# Side-chain swaps in a minibinder against an ACT domain-containing protein

A leucine projecting from a loop, with a tyrosine on a nearby strand, marked the binding site on the target, an ACT domain-containing protein from the PVC group. The sequence used may represent a single domain.

Target sequence: MATAKTSFAKAVQLTVYIDNRKGTLAALTAFLAKHDVMIQGLTLADTEGHGHVRLIVGETEKARQLIEDSGELVSAREVLVMRTSSHPREFSQLLRVMADRNVNIEYGYSACASGGQQTVVLVPSDMAAALDALAAAGAMEK

Starting minibinder, 66 residues: LEALRQEILRPARALAKEKGFSEKDIARMMDKFARFLGLHPTEKDLRWIGESIVKYIEKQAEIRNS

Co-folded model of the target and the binder:
Amino acid sequence: MATAKTSFAKAVQLTVYIDNRKGTLAALTAFLAKHDVMIQGLTLADTEGHGHVRLIVGETEKARQLIEDSGELVSAREVLVMRTSSHPREFSQLLRVMADRNVNIEYGYSACASGGQQTVVLVPSDMAAALDALAAAGAMEK
Amino acid sequence: LEALRQEILRPARALAKEKGFSEKDIARMMDKFARFLGLHPTEKDLRWIGESIVKYIEKQAEIRNS
Repeated sequence: MATAKTSFAKAVQLTVYIDNRKGTLAALTAFLAKHDVMIQGLTLADTEGHGHVRLIVGETEKARQLIEDSGELVSAREVLVMRTSSHPREFSQLLRVMADRNVNIEYGYSACASGGQQTVVLVPSDMAAALDALAAAGAMEK
Repeated sequence: LEALRQEILRPARALAKEKGFSEKDIARMMDKFARFLGLHPTEKDLRWIGESIVKYIEKQAEIRNS
């Protein structure tokens, strides 16, 4: 029932290394906005005092090129994006299904929510197994 | 994985020297690259980052010269 309304897809996350200086995140986001790049998901992470930004954007190749041309370090990786209802039980059940199949989640973060739906970005230890688990649970791959 | 990281870092240092950056600037760049590499645990990720590191060095040289 709840999983029939859940959709998922692979997407590309950009990771931008930012200097540990004030205002760097603001500068990055202002730059993307200046070029009409929609930010659909964003999280700031810090590893031992050095920050990086994880981005889901509307035009990934355009954004990557712009960031490279601005002189910043950027990389790309495949991630899992899930859209589900905002009910906590639905999200918990989907995580359980993946865990039962020994799929570990390296990290995750929330992205824009709208229309009563929650969007979550997840980085699974095994992408193929995660996709199979979600499909077997009745979620629709988009 | 550490050995593969050094396979990326050694050519990066050589490129930065070739582009004429000071030793102080090279040290700062190499620290940044080492930390960026540490964010990506898989071999596939490391190869992609190596390309980004080369583009970064080339772009910094362009910015310096403009």

All structures and effects on binding described here came from computation, not from measurement.

In the starting model, binder Lys32, Phe33 and Phe36 in helix 2 and Tyr56 in helix 3 surrounded the target's loop leucine, Leu73. Binder Lys32 and Phe36 also lay against target Tyr17. Every swap was made in the binder, on the best design so far.

Design 1. The pair Arg35His and Phe36Asp, in helix 2, was predicted to be affinity-neutral. Position 35 exchanged target His50 for Thr47 and His52. The phenylalanine had covered target Thr15, Tyr17 and Leu73 through Ser75, whereas the aspartate met only Tyr17, with a hydrogen bond. The binder shifted and its Leu39 reached target Arg77, Glu106 and Tyr107, which may have offset the lost packing. Neither swap was kept.

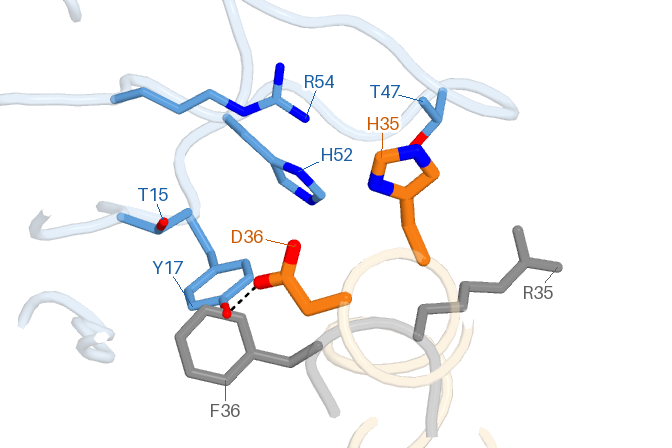
Arg35His and Phe36Asp, with the old binder laid onto the new pose, old side chains in gray, new ones in orange, and target Thr15, Tyr17, Thr47, His52 and Arg54 in blue. In every panel, a dashed line is a polar contact in that particular model; the text counts only contacts that most of the models share.

Design 2. Relative to the starting design, Ser52Ala in helix 3 did not alter the predicted association. The serine's hydrogen bond to the backbone of target Val74 gave way to glancing contact with Leu73 and Val74, suggesting that the bond contributed little. Serine was retained.

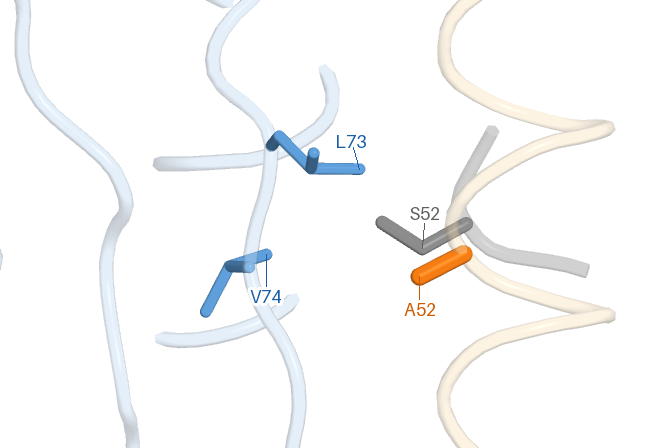
Ser52Ala beside target Leu73 and Val74.

Design 3. Asp45Asn, in helix 3, seemed not to matter for modelled binding. The aspartate had only grazed target Arg77, and the neutral amide found no lasting partner, so there was apparently little to lose. The swap was dropped.

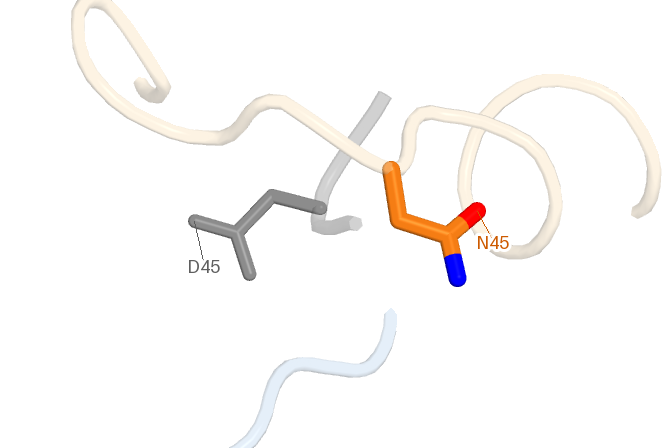
Asp45Asn, with the old binder laid onto the new pose and no target residue near enough to draw.

Design 4. His40Phe, in the loop between helices 2 and 3, was computed to be affinity-enhancing. The histidine had rested on target Thr15 and hydrogen-bonded to Ser75. Phenylalanine gave up that bond, kept Thr15 and added packing against target Arg77. A larger, six-membered ring probably bridged these strand residues better. The swap was carried forward.

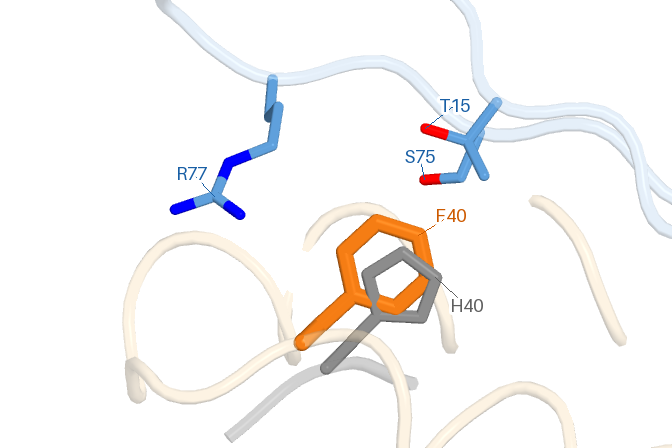
His40Phe with target Thr15, Ser75 and Arg77.

Design 5. Relative to the best design so far, Phe33Arg in helix 2 greatly weakened the predicted association. The phenylalanine had leaned on target Leu73, and the variant could not be placed reliably on the target. A charged group may be poorly tolerated beside that leucine, or the ring may have supported the binder's own fold. Phenylalanine stayed.

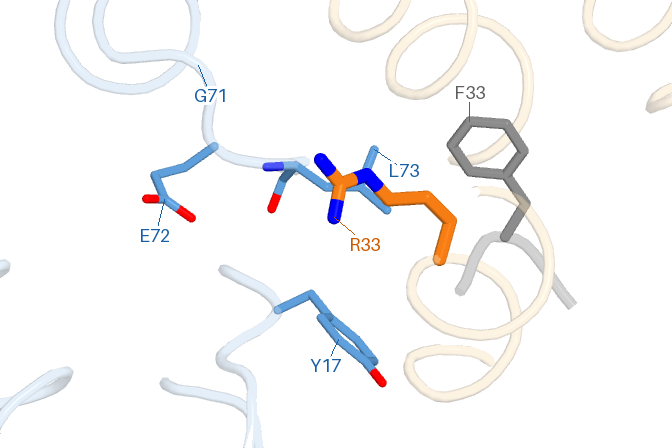
Phe33Arg laid onto the earlier design's pose, near target Tyr17, Gly71, Glu72 and Leu73.

Design 6. Arg35Tyr, in helix 2, appeared to help modelled binding greatly. Arginine had engaged only target His50. Tyrosine lay against target Tyr17, His50, Gly51 and His52 and hydrogen-bonded to His52, while binder Asp31 gained a hydrogen bond to target His50. A broad ring with a polar tip seemed well matched to this aromatic patch, which offered both flat surfaces and hydrogen-bond partners. This became the best design so far.

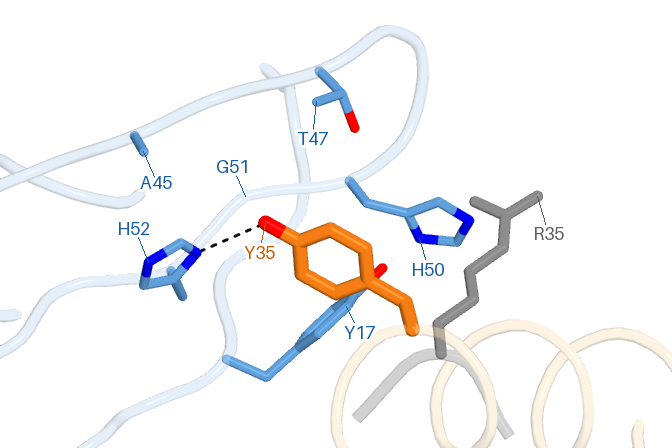
Arg35Tyr among target Tyr17, His50, Gly51 and His52.

Design 7. Ser52Ala, now alongside binder Tyr35 and Phe40, was predicted to be affinity-neutral. Here the serine had hydrogen-bonded to both target Ser75 and the Val74 backbone, and alanine merely brushed that stretch. Binder Lys55 gained packing on target Glu68. The hydroxyl again looked dispensable, but the swap was not adopted.

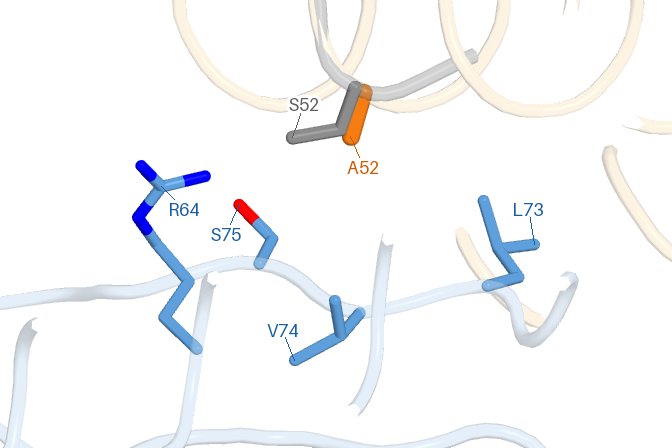
Ser52Ala with target Arg64, Leu73, Val74 and Ser75.

Design 8. Compared with the best design so far, Trp48Asp in helix 3 left the computed association about the same. The indole had only skimmed target Ser75, and aspartate made no persistent contact, consistent with a position on the rim of the interface. Tryptophan was retained.

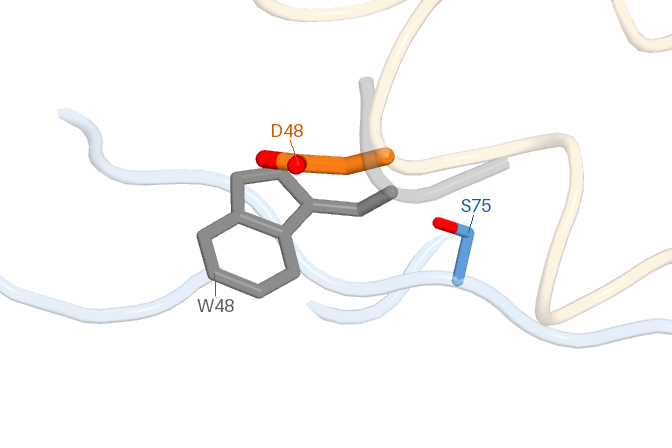
Trp48Asp near target Ser75.

Design 9. Phe36Met seemed to hurt predicted binding. Methionine still reached target Tyr17, Leu73 and Ser75 but no longer Thr15 or Val74. Binder Phe40 also lost target Thr15, although binder Lys32 gained a salt bridge to target Asp19. Lost packing alone did not explain the result, since design 1 had given up more at this position, albeit in a shifted pose. The swap was discarded.

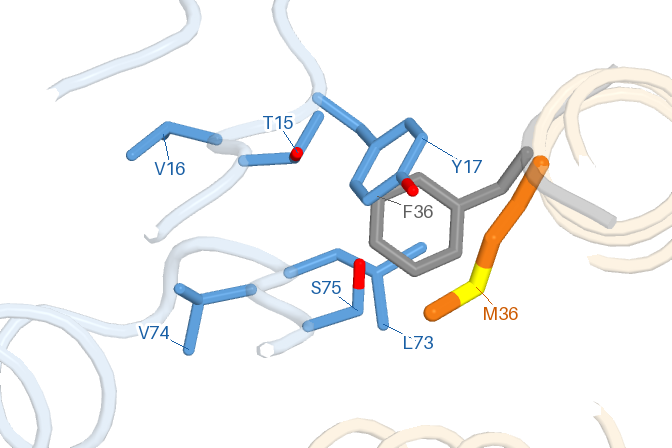
Phe36Met against target Thr15, Tyr17, Leu73, Val74 and Ser75.

Design 10. Pro41Asn in the loop and Ile49Thr in helix 3 were together computed to be affinity-enhancing. Asparagine made less contact with target Glu106 than proline had. Threonine packed against target Ser75 and hydrogen-bonded to it, where isoleucine had hardly reached, and binder Ser52 lost its own bond to that residue. Binder Phe36, Phe40 and Lys55 added packing on target Val16, Ser75 and Glu68, respectively. The new hydroxyl, a more flexible loop or both may have improved the fit. Both swaps were carried forward.

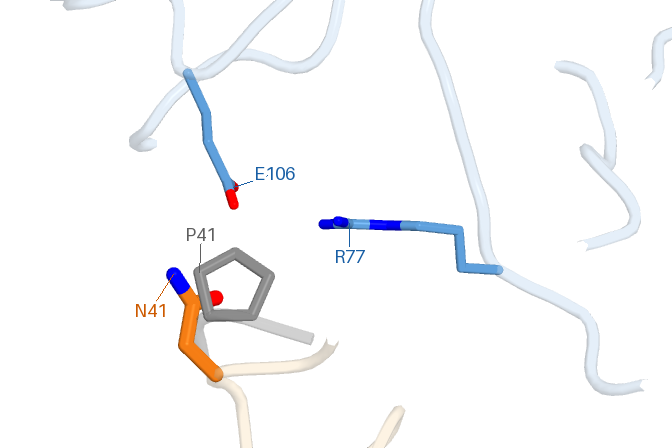
Pro41Asn with target Arg77 and Glu106.

Design 11. Relative to the best design so far, Leu39Asn in helix 2 with Tyr56Met in helix 3 weakened the predicted association. Asparagine preserved the leucine's contact with target His52. The tyrosine had lain along target Gly71, Glu72 and Leu73, but methionine reached only Leu73. Reduced coverage of this loop was a plausible cause, although the added polarity at position 39 could have contributed. Neither swap was kept.

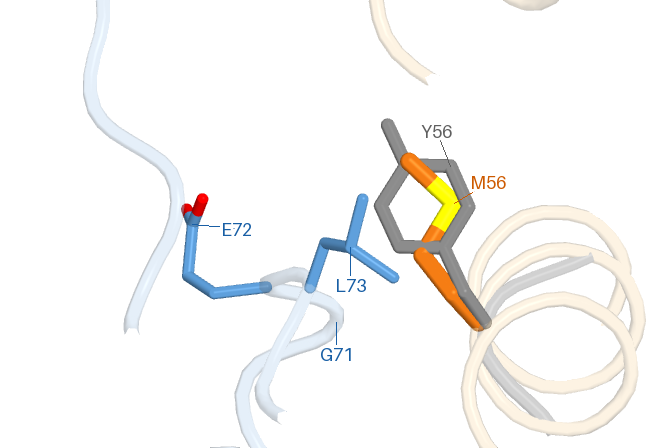
Tyr56Met beside target Gly71, Glu72 and Leu73.

Design 12. Thr42Ser, in the binder's loop, appeared to make no difference to modelled binding. Neither side chain held a contact with the target. Binder Phe40 lost its packing on target Arg77 at no evident cost, so that contact may not have been the whole reason for the gain in design 4. Threonine stayed.

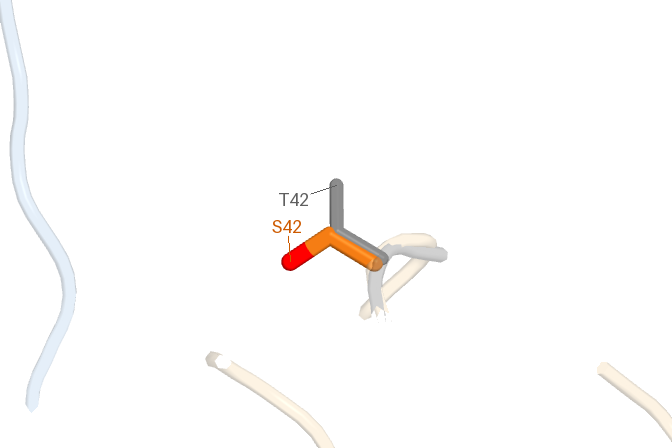
Thr42Ser, with no target residue close enough to draw.

Design 13. Phe40Tyr was predicted to be affinity-neutral. The ring stayed on target Arg77, while packing on Thr15 and Ser75 gave way to hydrogen bonds with both. Binder Thr49 lost its bond to target Ser75, so the added hydroxyl seemed to trade one interaction for another. Phenylalanine was retained.

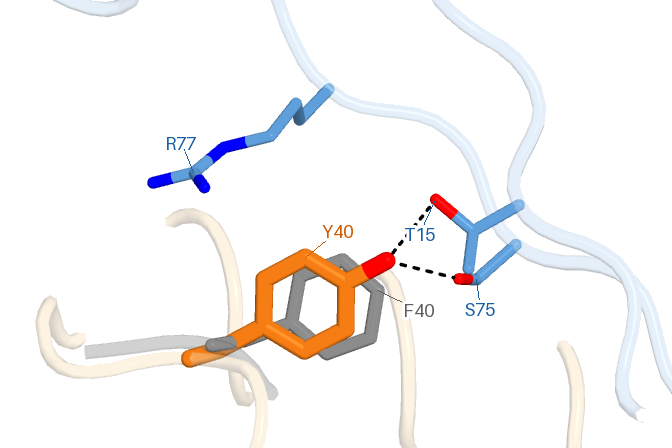
Phe40Tyr with target Thr15, Ser75 and Arg77.

Design 14. Against the best design so far, Trp48Glu with Tyr56Arg weakened the computed association. The tryptophan had by now settled on target Ala76, whereas glutamate only grazed Arg64 and Ser75. Arginine kept contact with target Glu72 and Leu73 and hydrogen-bonded to the Gly71 backbone, but binder Lys32 lost target Leu73. Because an acid at position 48 had been tolerated in design 8, removal of the tyrosine was the likelier cause, though it was not tested alone. The pair was dropped.

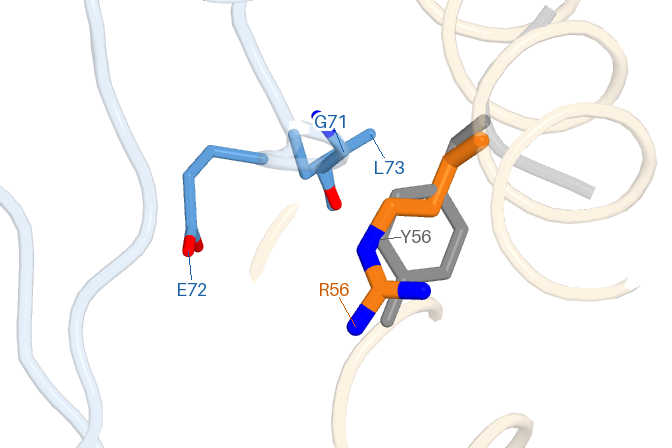
Tyr56Arg along target Gly71, Glu72 and Leu73.

Design 15. Phe36Leu with Trp48Asn seemed not to matter for predicted binding. Of the broad target surface under the phenylalanine, leucine retained only Leu73, and asparagine scarcely reached target Ala76, where tryptophan had rested. The contacts did not explain why these losses were tolerated when methionine at position 36 was not. The best design so far was unchanged.

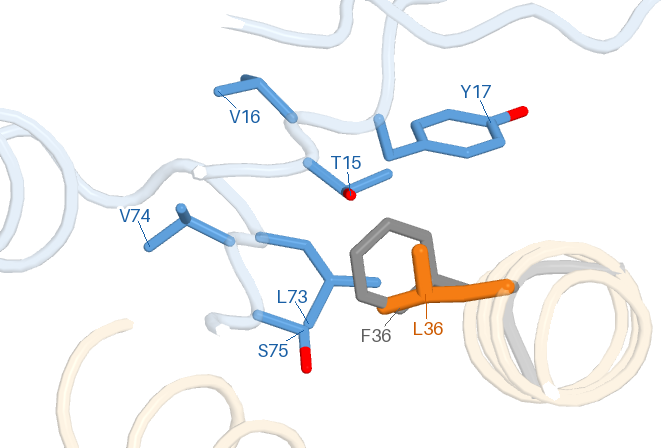
Phe36Leu facing target Thr15, Val16, Tyr17, Leu73, Val74 and Ser75.

Design 16. Lys32Tyr and Tyr35Gln, both in helix 2, were together computed to be strongly affinity-reducing. Tyrosine at position 32 kept the lysine's contacts with target Tyr17 and Leu73 and added a bond to the Tyr17 backbone. Glutamine hydrogen-bonded to target Tyr17 and His50 but lacked the ring's packing on Tyr17, Gly51 and His52, and binder Asp31 lost its bond to target His50. This undid much of the arrangement formed in design 6, although either swap could have contributed to the decline. Neither was kept.

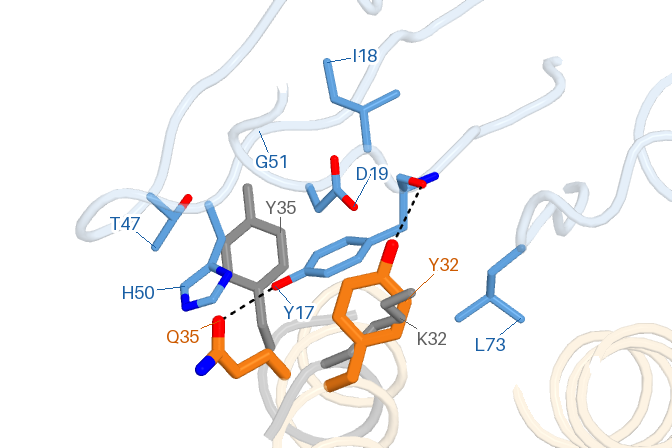
Lys32Tyr and Tyr35Gln with target Tyr17, Asp19, His50, Gly51 and Leu73.

Design 17. Relative to the best design so far, Asp31Ser in helix 2 did not alter the predicted association. Serine maintained the hydrogen bond to target His50, suggesting that a negative charge was unnecessary there. Aspartate was retained.

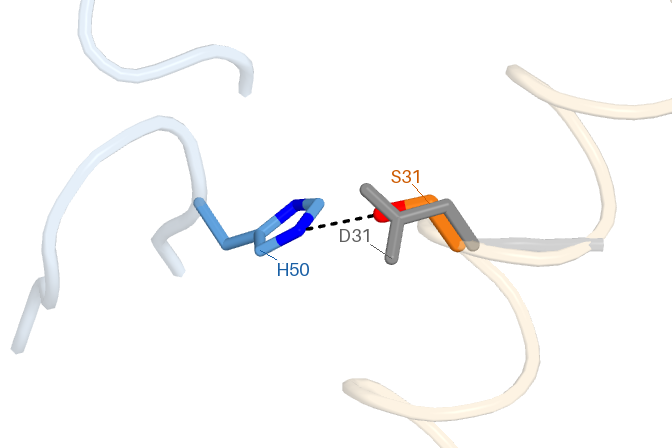
Asp31Ser beside target His50.

Design 18. Phe36Gly with Tyr56Ile appeared to hurt modelled binding severely. Both rings had flanked target Leu73, and without them no dependable bound arrangement emerged. Glycine removes the side chain and tends to destabilize helices, while isoleucine has less reach than tyrosine, but their effects could not be separated. The pair was discarded.

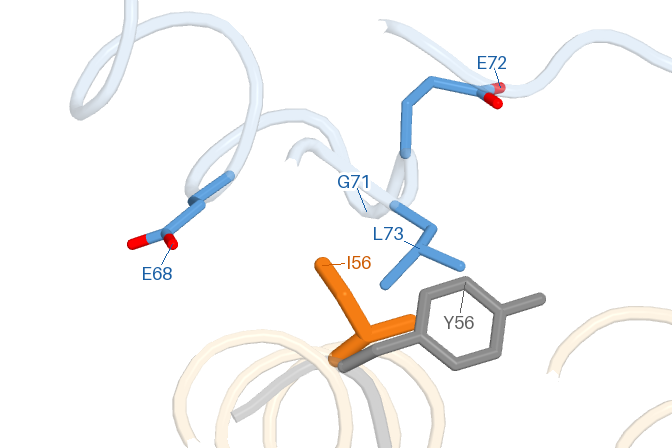
Tyr56Ile with target Glu68, Gly71, Glu72 and Leu73.

Design 19. Lys32Tyr with Asp45Phe was predicted to be strongly affinity-reducing. Tyrosine kept target Tyr17 but lost Leu73. The aspartate had by this stage formed a salt bridge with target Arg77, and phenylalanine could only pack against Arg77 and Glu78. A nonpolar ring on that charged surface may have been costly, but Lys32Tyr had also been present in design 16 and remained suspect. Neither swap was kept.

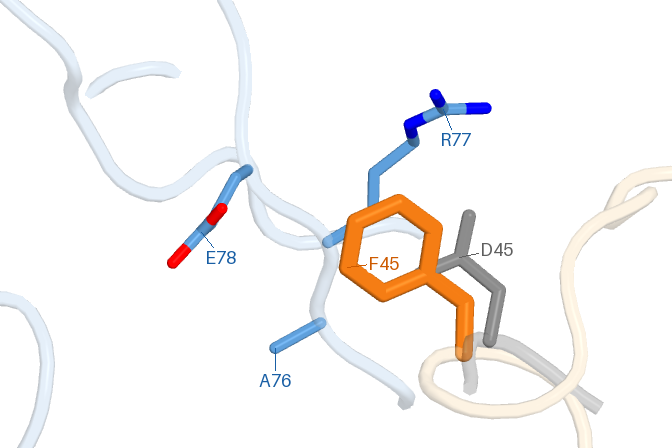
Asp45Phe near target Ala76, Arg77 and Glu78.

The best design overall was design 10, which carried Arg35Tyr, His40Phe, Pro41Asn and Ile49Thr. It was predicted to bind far better than the start, and its interface was modelled with confidence.

Final sequence: LEALRQEILRPARALAKEKGFSEKDIARMMDKFAYFLGLFNTEKDLRWTGESIVKYIEKQAEIRNS

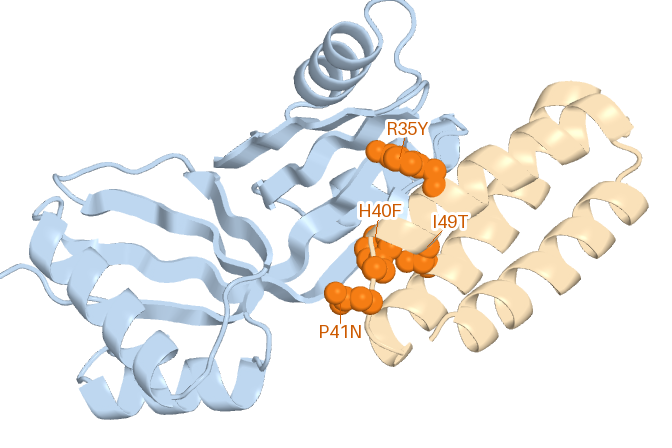
The whole final complex, with the target in pale blue, the binder in pale orange and side chains that differ from the start as orange spheres.

The predictions favored a binder that laid aromatic side chains across the target's strands and around Leu73. The clearest preferences were tyrosine at binder position 35, against target Tyr17 and His50 through His52, and phenylalanine over arginine at binder position 33. Phenylalanine or tyrosine suited position 40, between target Thr15 and Arg77. Phenylalanine at position 36 made the broadest contact and was preferred to methionine, although leucine and, in a shifted pose, aspartate were tolerated in paired swaps.

On the evidence of paired swaps alone, the predictions also favored binder Tyr56 along the target loop, Lys32 against target Tyr17 and Leu73, Asp45 opposite target Arg77, and binder Asn41 together with Thr49. Binder positions 31, 42, 48 and 52 accepted the single swaps tried. The predictions argued against arginine at position 33 and methionine at 36 and, with less certain attribution, against glycine at 36, tyrosine at 32, phenylalanine at 45, and removing the rings at 35 or 56.